# Reading the interface of a minibinder and a HEPN domain protein

The starting design is a helical minibinder of 65 residues that lays its first two helices against a largely helical surface of a HEPN domain-containing protein from Lactococcus garvieae.

Target sequence: LNIEYSNVEKEFNDILYKYFESQKLQDLIERYLTVGQNQMRVSTALLVLTSAIESYIRYGNGKNPNLQKKLNLIICGAYNKENNVSKIIKDNRDWYIHAEESKERKKLSETDLLPYVIDLQNYLREYILKELGVKDIPEVNKLVRLL

Starting design: MSSKSFIALLFEWFLKKASKAKDEEEREKLFELFYNSVVEFLKNNGYEDTMEEFIDLVEEYLKKR

Folding the sequences together gives this model.
């Protein structure tokens, strides 16, 4: 197992380097951890997580995709892979920030929103581990079925 | 265990990786490599507060074993 030990040491060093070299990644991780460490309303957690995602993700050329595309990337692995979870999260973020009348019928109660927020936390955790260069990230079972 | 910081998240990830070790000897070697790699990196780059947090996390983990 000699090759695995040297690869493991390099992997740790690379993860640490990625973290400390990127203020944006540090900020993303801090906001993710804040949600996990603190009691807060489900709607507040939604806003913190979506704000963190919105601040972090840019196209490779620096252009800024909309929140829906950023959620598609985190949840389904590509900016243009539309899915039910991304849409519901986006619509509820819009409602809870500005009480947009066009989104009122799409609003979920705190209770109904909870499984989406839990799943978003797990998707974001998986995404953060990928950004850190972690290999073989275990898949976490999700509460809401992707359609 | 809830992650409270980046170093706690990294430690949690490491523990999941170590749980896949084939036996206790491999697990101990991985743990030693992990500990030494993290401490040396943090020390050499001046991240002393993070290093102290990491050492405390490891000590707490070992007390519970």
């Amino acid at each position: 197992l000699n090759i695995e030990y040297s690869n493991v040491e390099k992997e740790f060093n690379d993860i640490l380097y990625k973290y400390f070299e990127s203020q944006k990644l540090q900020d993303l991780i801090e906001r993710y951890l804040t949600v996990g460490q603190n009691q807060m309303r489900v709607s507040t957690a939604l806003l913190v997580l979506t704000s963190a995602i919105e601040s972090y993700i840019r196209y490779g050329n620096g252009k800024n995709p909309n929140l829906q595309k950023k959620l598609n990337l985190i949840i389904c692995g590509a900016y243009n892979k539309e899915n039910n979870v991304s849409k519901i999260i986006k619509d509820n973020r819009d409602w809870y920030i500005h009480a947009e009348e066009s989104k009122e019928r799409k609003k979920l109660s705190e209770t109904d929103l909870l499984p989406y927020v839990i799943d978003l936390q797990n998707y974001l955790r998986e995404y953060i581990l990928k950004e850190l260069g972690v290999k073989d990230i275990p898949e976490v079972n999700k509460l809401v079925r992707l359609l | 265990m809830s992650s409270k910081s980046f170093i706690a998240l990294l430690f949690e990830w490491f523990l999941k990786k170590a749980s896949k070790a084939k036996d206790e000897e491999e697990r101990e070697k991985l743990f030693e490599l992990f500990y030494n790699s993290v401490v040396e990196f943090l020390k050499n780059n001046g991240y002393e507060d993070t290093m102290e947090e990491f050492i405390d996390l490891v000590e707490e983990y070992l007390k519970k074993r």

On binder helix 1, F6, L10, W13 and F14 cover a patch that includes target F12, L16 and Y19. Helix 2 runs alongside, from target Y5 to F20. All structures and binding effects here are computed, and none has been tested by experiment.

Each mutant is compared with the parent sequence, meaning the best design so far. Substitutions always refer to the binder and are carried forward only where stated.

## Helix 1 and its neighbours

Problem: Binder K4 lies against target Q37 and forms a backbone hydrogen bond with it, while binder W13 touches target E11, F12, I15 and V134. Does K4S/W13F compromise predicted binding?

Solution: Yes, it does. Binder S4 has no steady partner, and F13 keeps only target F12 and V134. Either loss could be responsible.

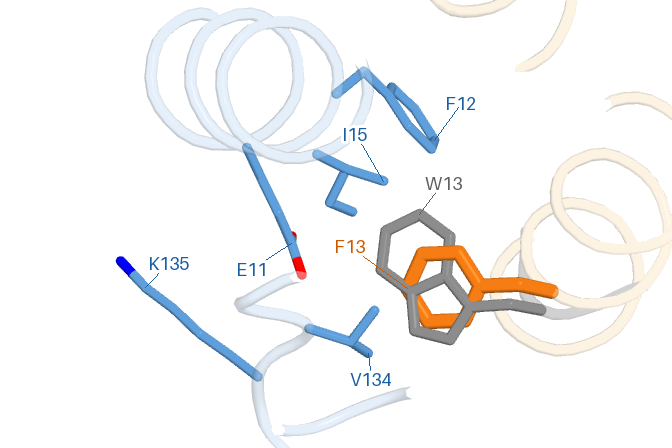
W13F, with the old side chain in gray, the new one in orange, and target E11, F12, I15, V134 and K135 in blue. Throughout, dashed lines are the polar contacts of just the one model drawn; the text goes by what most predictions agree on, which may be fewer bonds.

Problem: Binder K17 forms a salt bridge with target E11. Is K17E favourable or unfavourable for modelled binding?

Solution: Strongly unfavourable. The binder shifts, and its E17 only grazes target K142. Reversing the charge probably turns attraction to target E11 into repulsion.

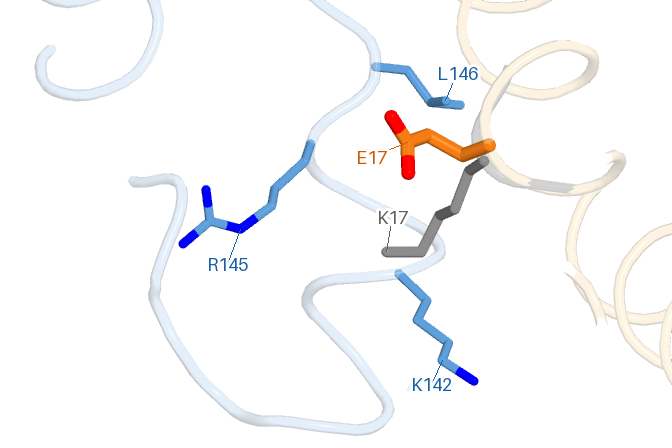
K17E near target K142, R145 and L146, with the old binder laid onto the new pose.

Problem: K4Y replaces the lysine beside target Q37 with an aromatic residue. Is this mutant predicted to bind more strongly than the parent sequence?

Solution: No, more weakly. The tyrosine finds no lasting contact, so losing the hold on target Q37 may contribute.

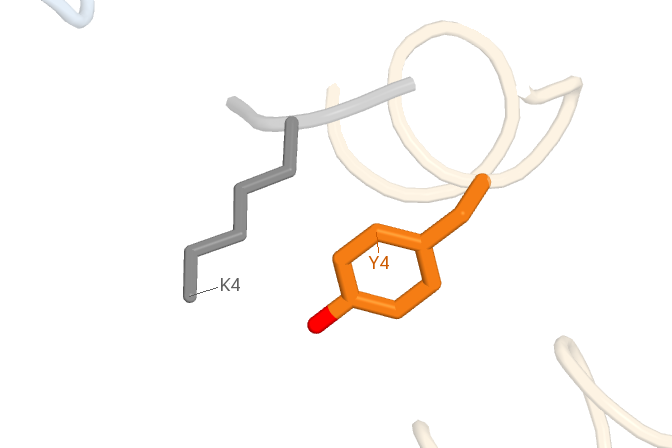
K4Y, with the old binder laid onto the new pose and no target residue close enough to draw.

Problem: K4M puts a flexible, uncharged side chain at the same contact with target Q37. Would ordering it be expected to give a better binder?

Solution: No, a far worse one, with no reliable placement on the target. Lysine's charge or polarity may matter here, since similar length is not enough.

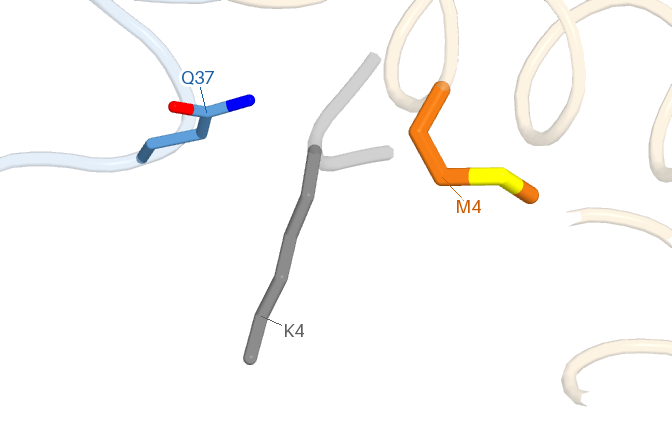
K4M and target Q37, with the mutant laid onto the earlier design's pose.

Problem: Binder F14 rests against target F12. Does F14L compromise predicted binding?

Solution: Yes, severely. The complex can no longer be modelled with confidence. Leucine is also hydrophobic, but probably cannot reproduce the fit of a flat ring.

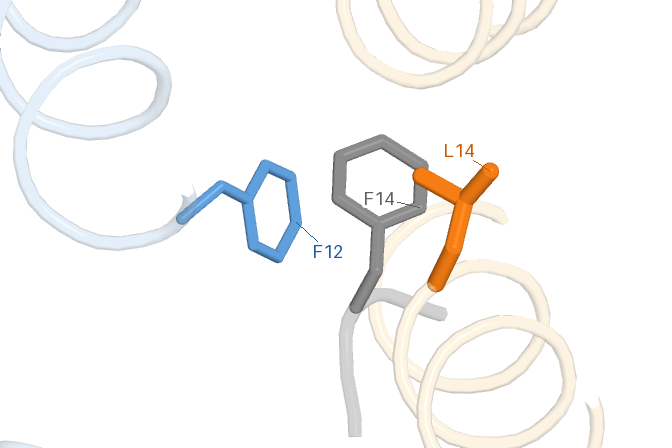
F14L beside target F12.

Problem: K4L gives the position touching target Q37 a branched hydrocarbon. Is that favourable or unfavourable for computed binding?

Solution: Very unfavourable. As with methionine, the pose is uncertain, suggesting that a greasy side chain suits this end of the helix poorly.

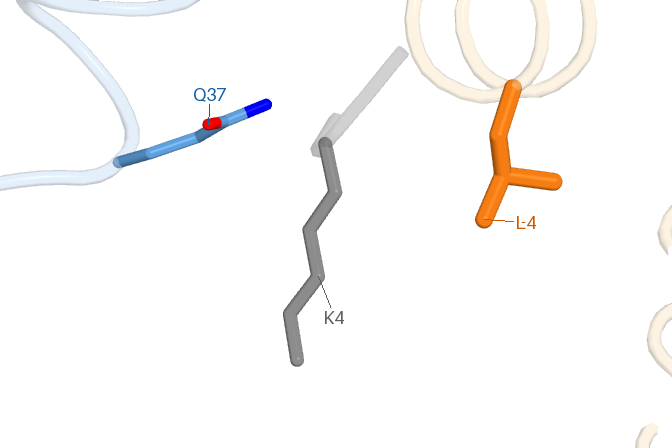
K4L and target Q37, with the mutant overlaid on the earlier design's pose.

Problem: Binder K22, in a loop, brushes target L1, and binder L30, on helix 2, touches target Y5 and V8. Is K22M/L30I predicted to be a stronger binder than the parent sequence?

Solution: No, weaker. Binder M22 has no stable contact and I30 keeps only target Y5, although binder S5 gains a hydrogen bond to target Q37. Lost packing on target V8 may matter, but neither substitution is tried alone.

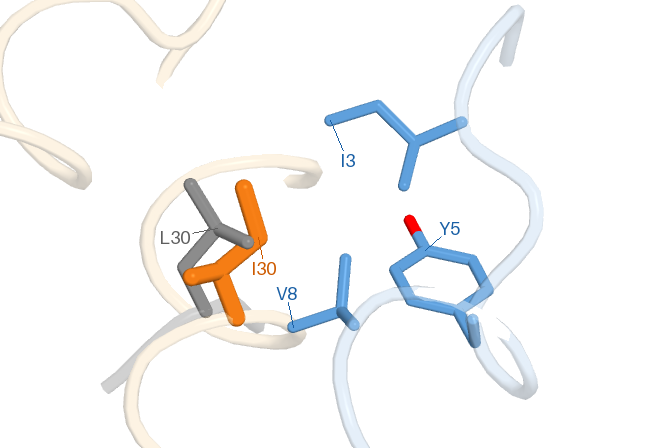
L30I with target I3, Y5 and V8.

Problem: Binder K4 meets target Q37, and binder V38, on helix 2, sits against target L16. Should ordering K4D/V38I give a better binder, going by the prediction?

Solution: No, a worse one. Aspartate preserves the packing and backbone hydrogen bond with target Q37, while isoleucine scarcely reaches target L16. The cost could lie in the reversed charge, the looser packing or both.

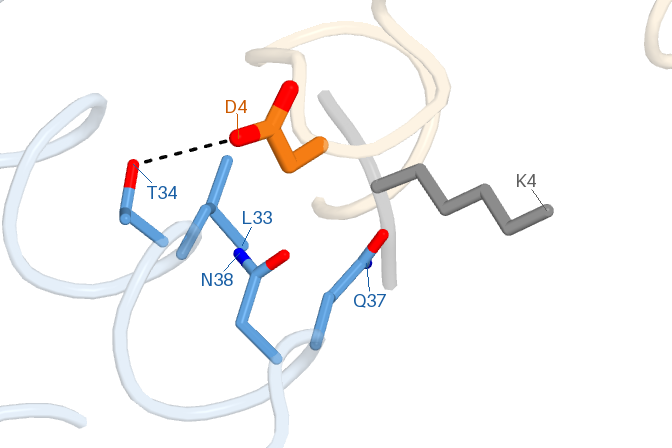
K4D with target L33, T34, Q37 and N38.

Problem: F14Y adds a hydroxyl to the ring that meets target F12. Does it compromise modelled binding?

Solution: Yes, badly, and no dependable pose emerges. The hydroxyl may crowd this nonpolar site or be buried without a hydrogen-bond partner.

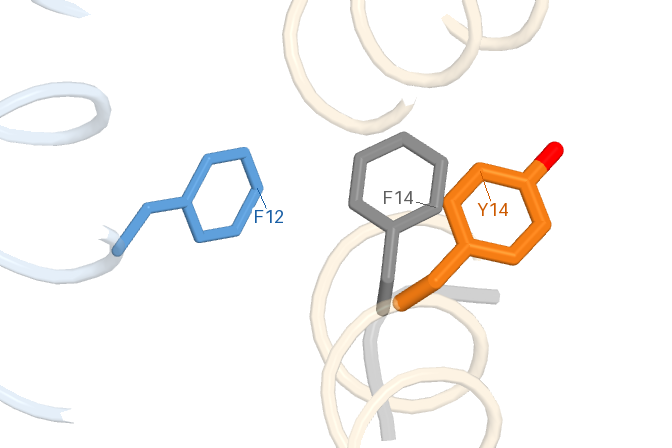
F14Y beside target F12.

Problem: Binder L9 skims target R125 and I128, and binder K16 sits near the like charge of target R125. Is L9V/K16L favourable or unfavourable for predicted binding?

Solution: Highly unfavourable. The binder has no convincing placement, despite the removal of a possible repulsion. The contacts do not explain this, though valine's low helix propensity might contribute.

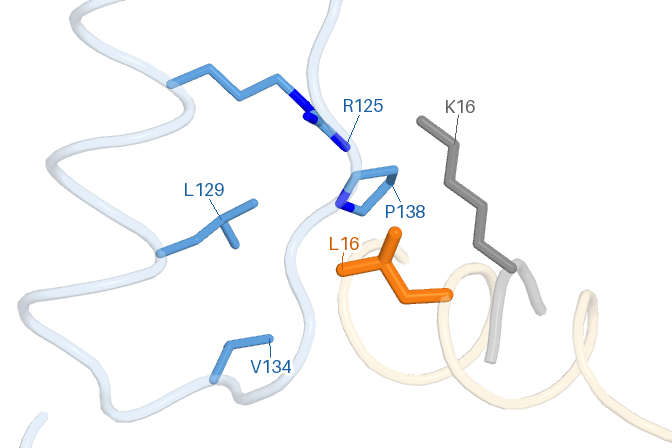
K16L with target R125, L129, V134 and P138.

Problem: Binder S5 lightly touches target L33 and Q37. Is S5E computed to bind more strongly than the parent sequence?

Solution: No, far more weakly, and its position on the target is unresolved. A longer, charged side chain may not fit where serine does.

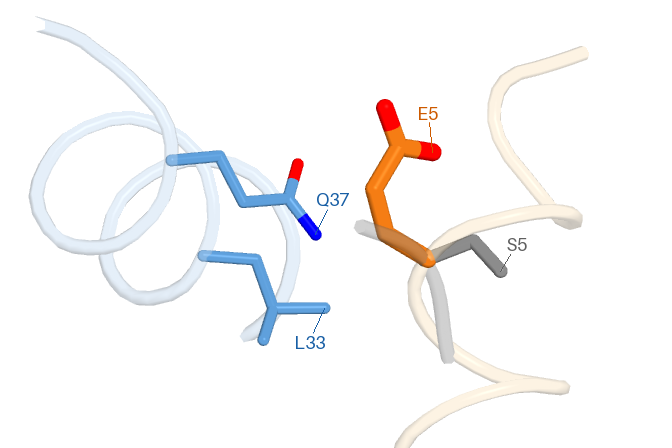
S5E with target L33 and Q37.

## Helix 2 and the aromatic patch

Problem: Binder S37 lies just within reach of target E9, F12 and N13. Would ordering S37W be expected to give a better binder?

Solution: No, a worse one. Tryptophan does press against target V8 and E9, so the contacts alone do not explain the result. Its bulk may disturb the surrounding fit.

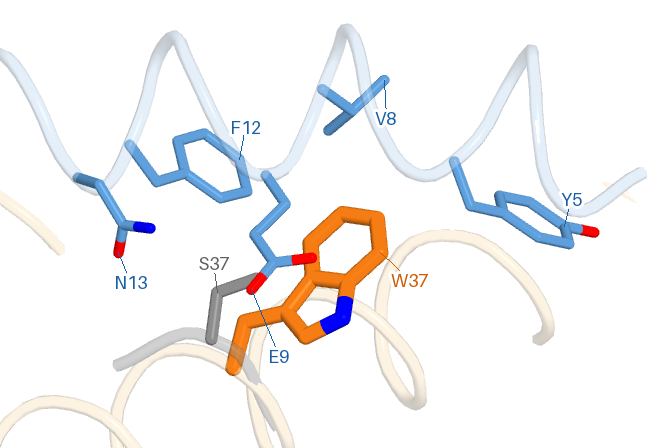
S37W with target Y5, V8, E9, F12 and N13.

Problem: S37T adds a methyl group to that serine near target E9, F12 and N13. Does it compromise predicted binding?

Solution: It doesn't; it strengthens it. Threonine settles against target F12, and binder K17 gains contact with target V8. The methyl plausibly fills a gap too small for tryptophan. S37T joins the parent sequence.

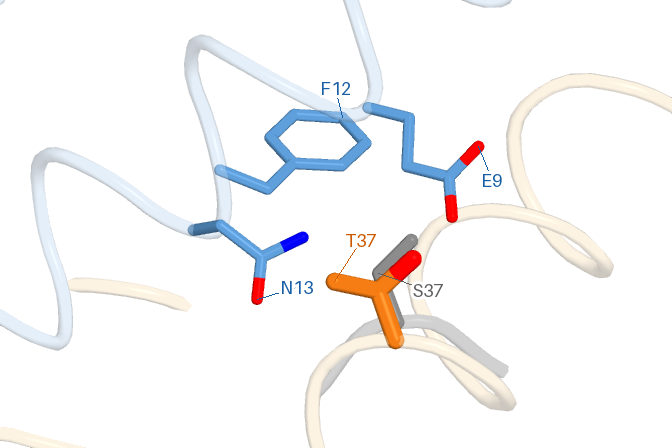
S37T with target E9, F12 and N13.

Problem: Binder F41 covers target L16, Y17 and F20, and binder Y47, in the following loop, also meets target F20. Is F41S/Y47S favourable or unfavourable for modelled binding?

Solution: Strongly unfavourable. Binder S41 only grazes target L16 and F20, and S47 has no steady partner. Binder F14 and L33 also lose target F12 and V8, respectively. Binder W13 gains a hydrogen bond to target E11 and binder N45 reaches target F20, but these apparently cannot replace the lost aromatic surface.

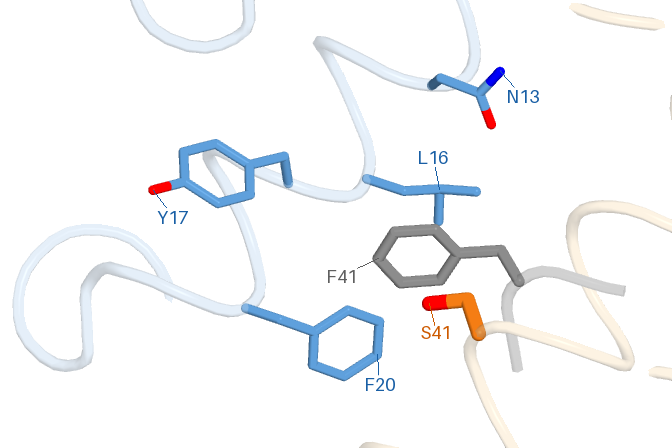
F41S with target N13, L16, Y17 and F20.

Problem: Binder F14 touches target F12, and binder L33 now spans target Y5, V8, E9 and F12. Is F14Y/L33R predicted to bind more strongly than the parent sequence?

Solution: No, much more weakly. Arginine keeps target Y5 and forms a salt bridge with target E9, but tyrosine hardly meets target F12, and several other contacts rearrange. F14Y was very costly alone, so it may explain the drop, leaving arginine's effect unknown.

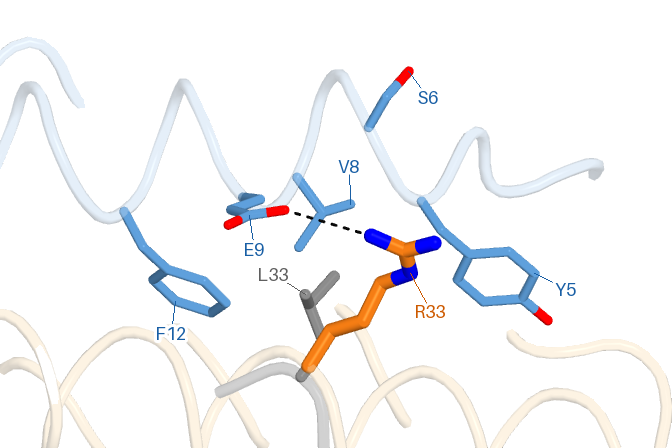
L33R with target Y5, S6, V8, E9 and F12.

Problem: Binder F14 still rests on target F12, now alongside binder T37. Would ordering F14L in this background be expected to give a better binder?

Solution: No, a far worse one, again without a trustworthy pose. Threonine's added packing apparently cannot make up for the ring.

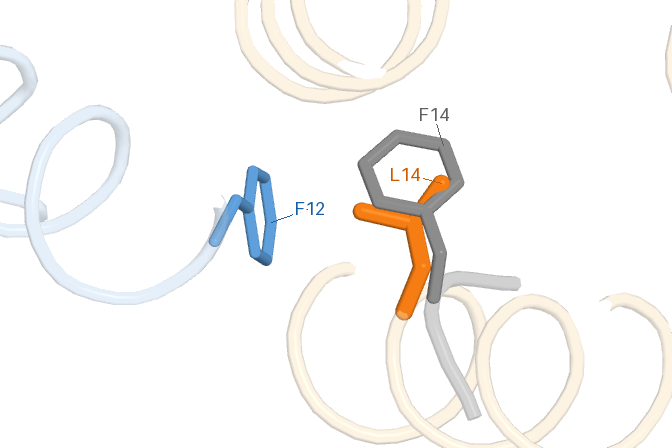
F14L in the S37T background, beside target F12.

## Around target F20 and across the helices

Problem: Binder T50, on helix 3, brushes target F20. Does T50I compromise computed binding?

Solution: Yes, it does. Isoleucine makes fuller contact with target F20, and binder S5 gains packing on target L33 and a hydrogen bond to target Q37. These gains leave the decline unexplained.

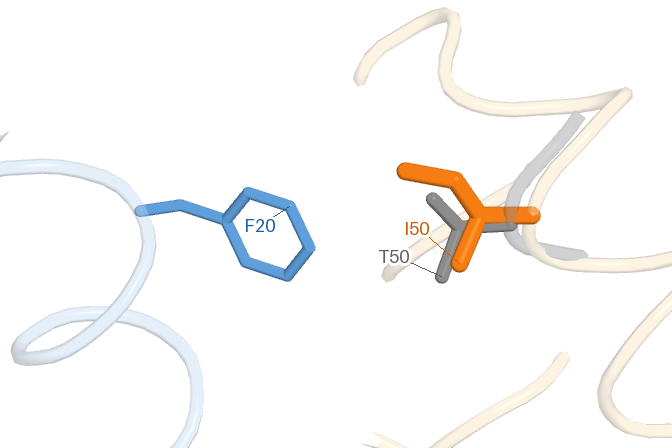
T50I beside target F20.

Problem: Binder W13 touches target E11, F12, I15 and V134, while binder F41 covers target L16, Y17 and F20. Is W13L/F41Y favourable or unfavourable for predicted binding?

Solution: Favourable. Leucine nestles against target L129 and V134, and tyrosine keeps the old ring's partners. Binder S5 gains target L33 and a hydrogen bond to target Q37, and binder L10 gains target F12, while binder F6 loses target I29. The smaller leucine may let helix 1 seat better, but neither substitution can be credited alone. Both join the parent sequence.

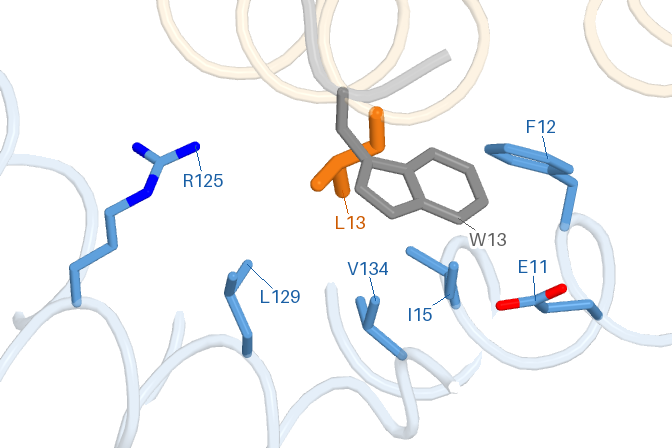
W13L with target E11, F12, I15, R125, L129 and V134.

Problem: Binder L33 lies against target Y5, V8 and E9, and binder Y47 against target F20. Is L33V/Y47K modelled as a stronger binder than the parent sequence?

Solution: No, about equivalent, so the parent sequence stays. Valine keeps target Y5 and E9, and lysine still leans on target F20, probably through its hydrocarbon stem. Target F12 loses contact with binder F14 but gains binder L13, which may compensate.

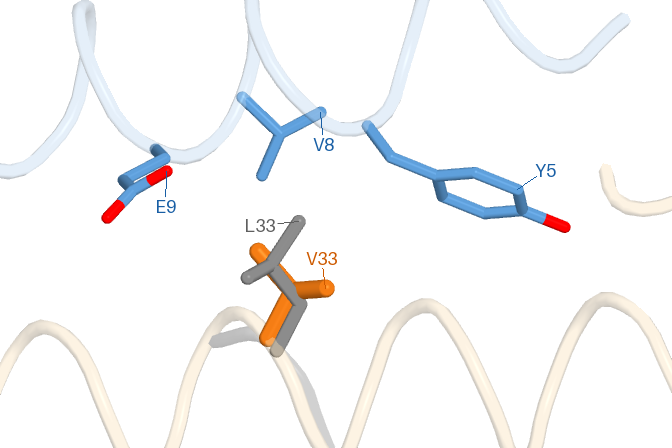
L33V with target Y5, V8 and E9.

## The whole interface

The best design overall carries W13L/S37T/F41Y. It is predicted to bind far better than the starting design, and its interface is modelled with confidence.

Final design: MSSKSFIALLFELFLKKASKAKDEEEREKLFELFYNTVVEYLKNNGYEDTMEEFIDLVEEYLKKR

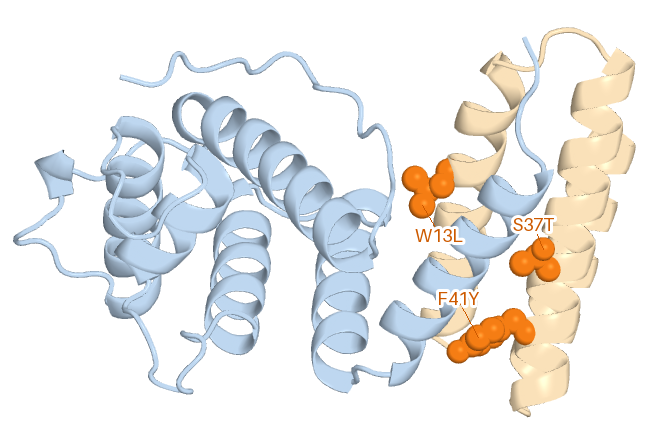
The final complex, with the target in pale blue, the binder in pale orange and the W13L/S37T/F41Y side chains as orange spheres.

The predictions favour a binder that covers the hydrophobic stripe of target F12, L16 and F20. Binder L10, F14 and F34 gather around target F12, and position 14 prefers phenylalanine to both leucine and tyrosine. Binder Y41, L42 and Y47 surround target F20. An aromatic ring suits position 41, whereas 47 tolerates lysine, at least alongside L33V. On the flanks, binder F6 covers target Y19 and L132, and binder L30 and L33 cover target Y5.

Modest side chains do well elsewhere on the binder: threonine at 37, which ends up against target E9, and leucine at 13 when paired with Y41. At the polar edges, the models favour keeping binder K4, the small S5 beside target Q37, and K17 opposite target E11. Binder E12 also forms a salt bridge with target R125 in the final model.

The predictions argue against reversing the charge at binder position 17, placing a hydrophobic residue at 4 or glutamate at 5, combining L9V with K16L, or cutting both 41 and 47 down to serine. They also discourage adding bulk merely to gain contact, since S37W and T50I each pack more fully against the target yet are predicted to bind less well.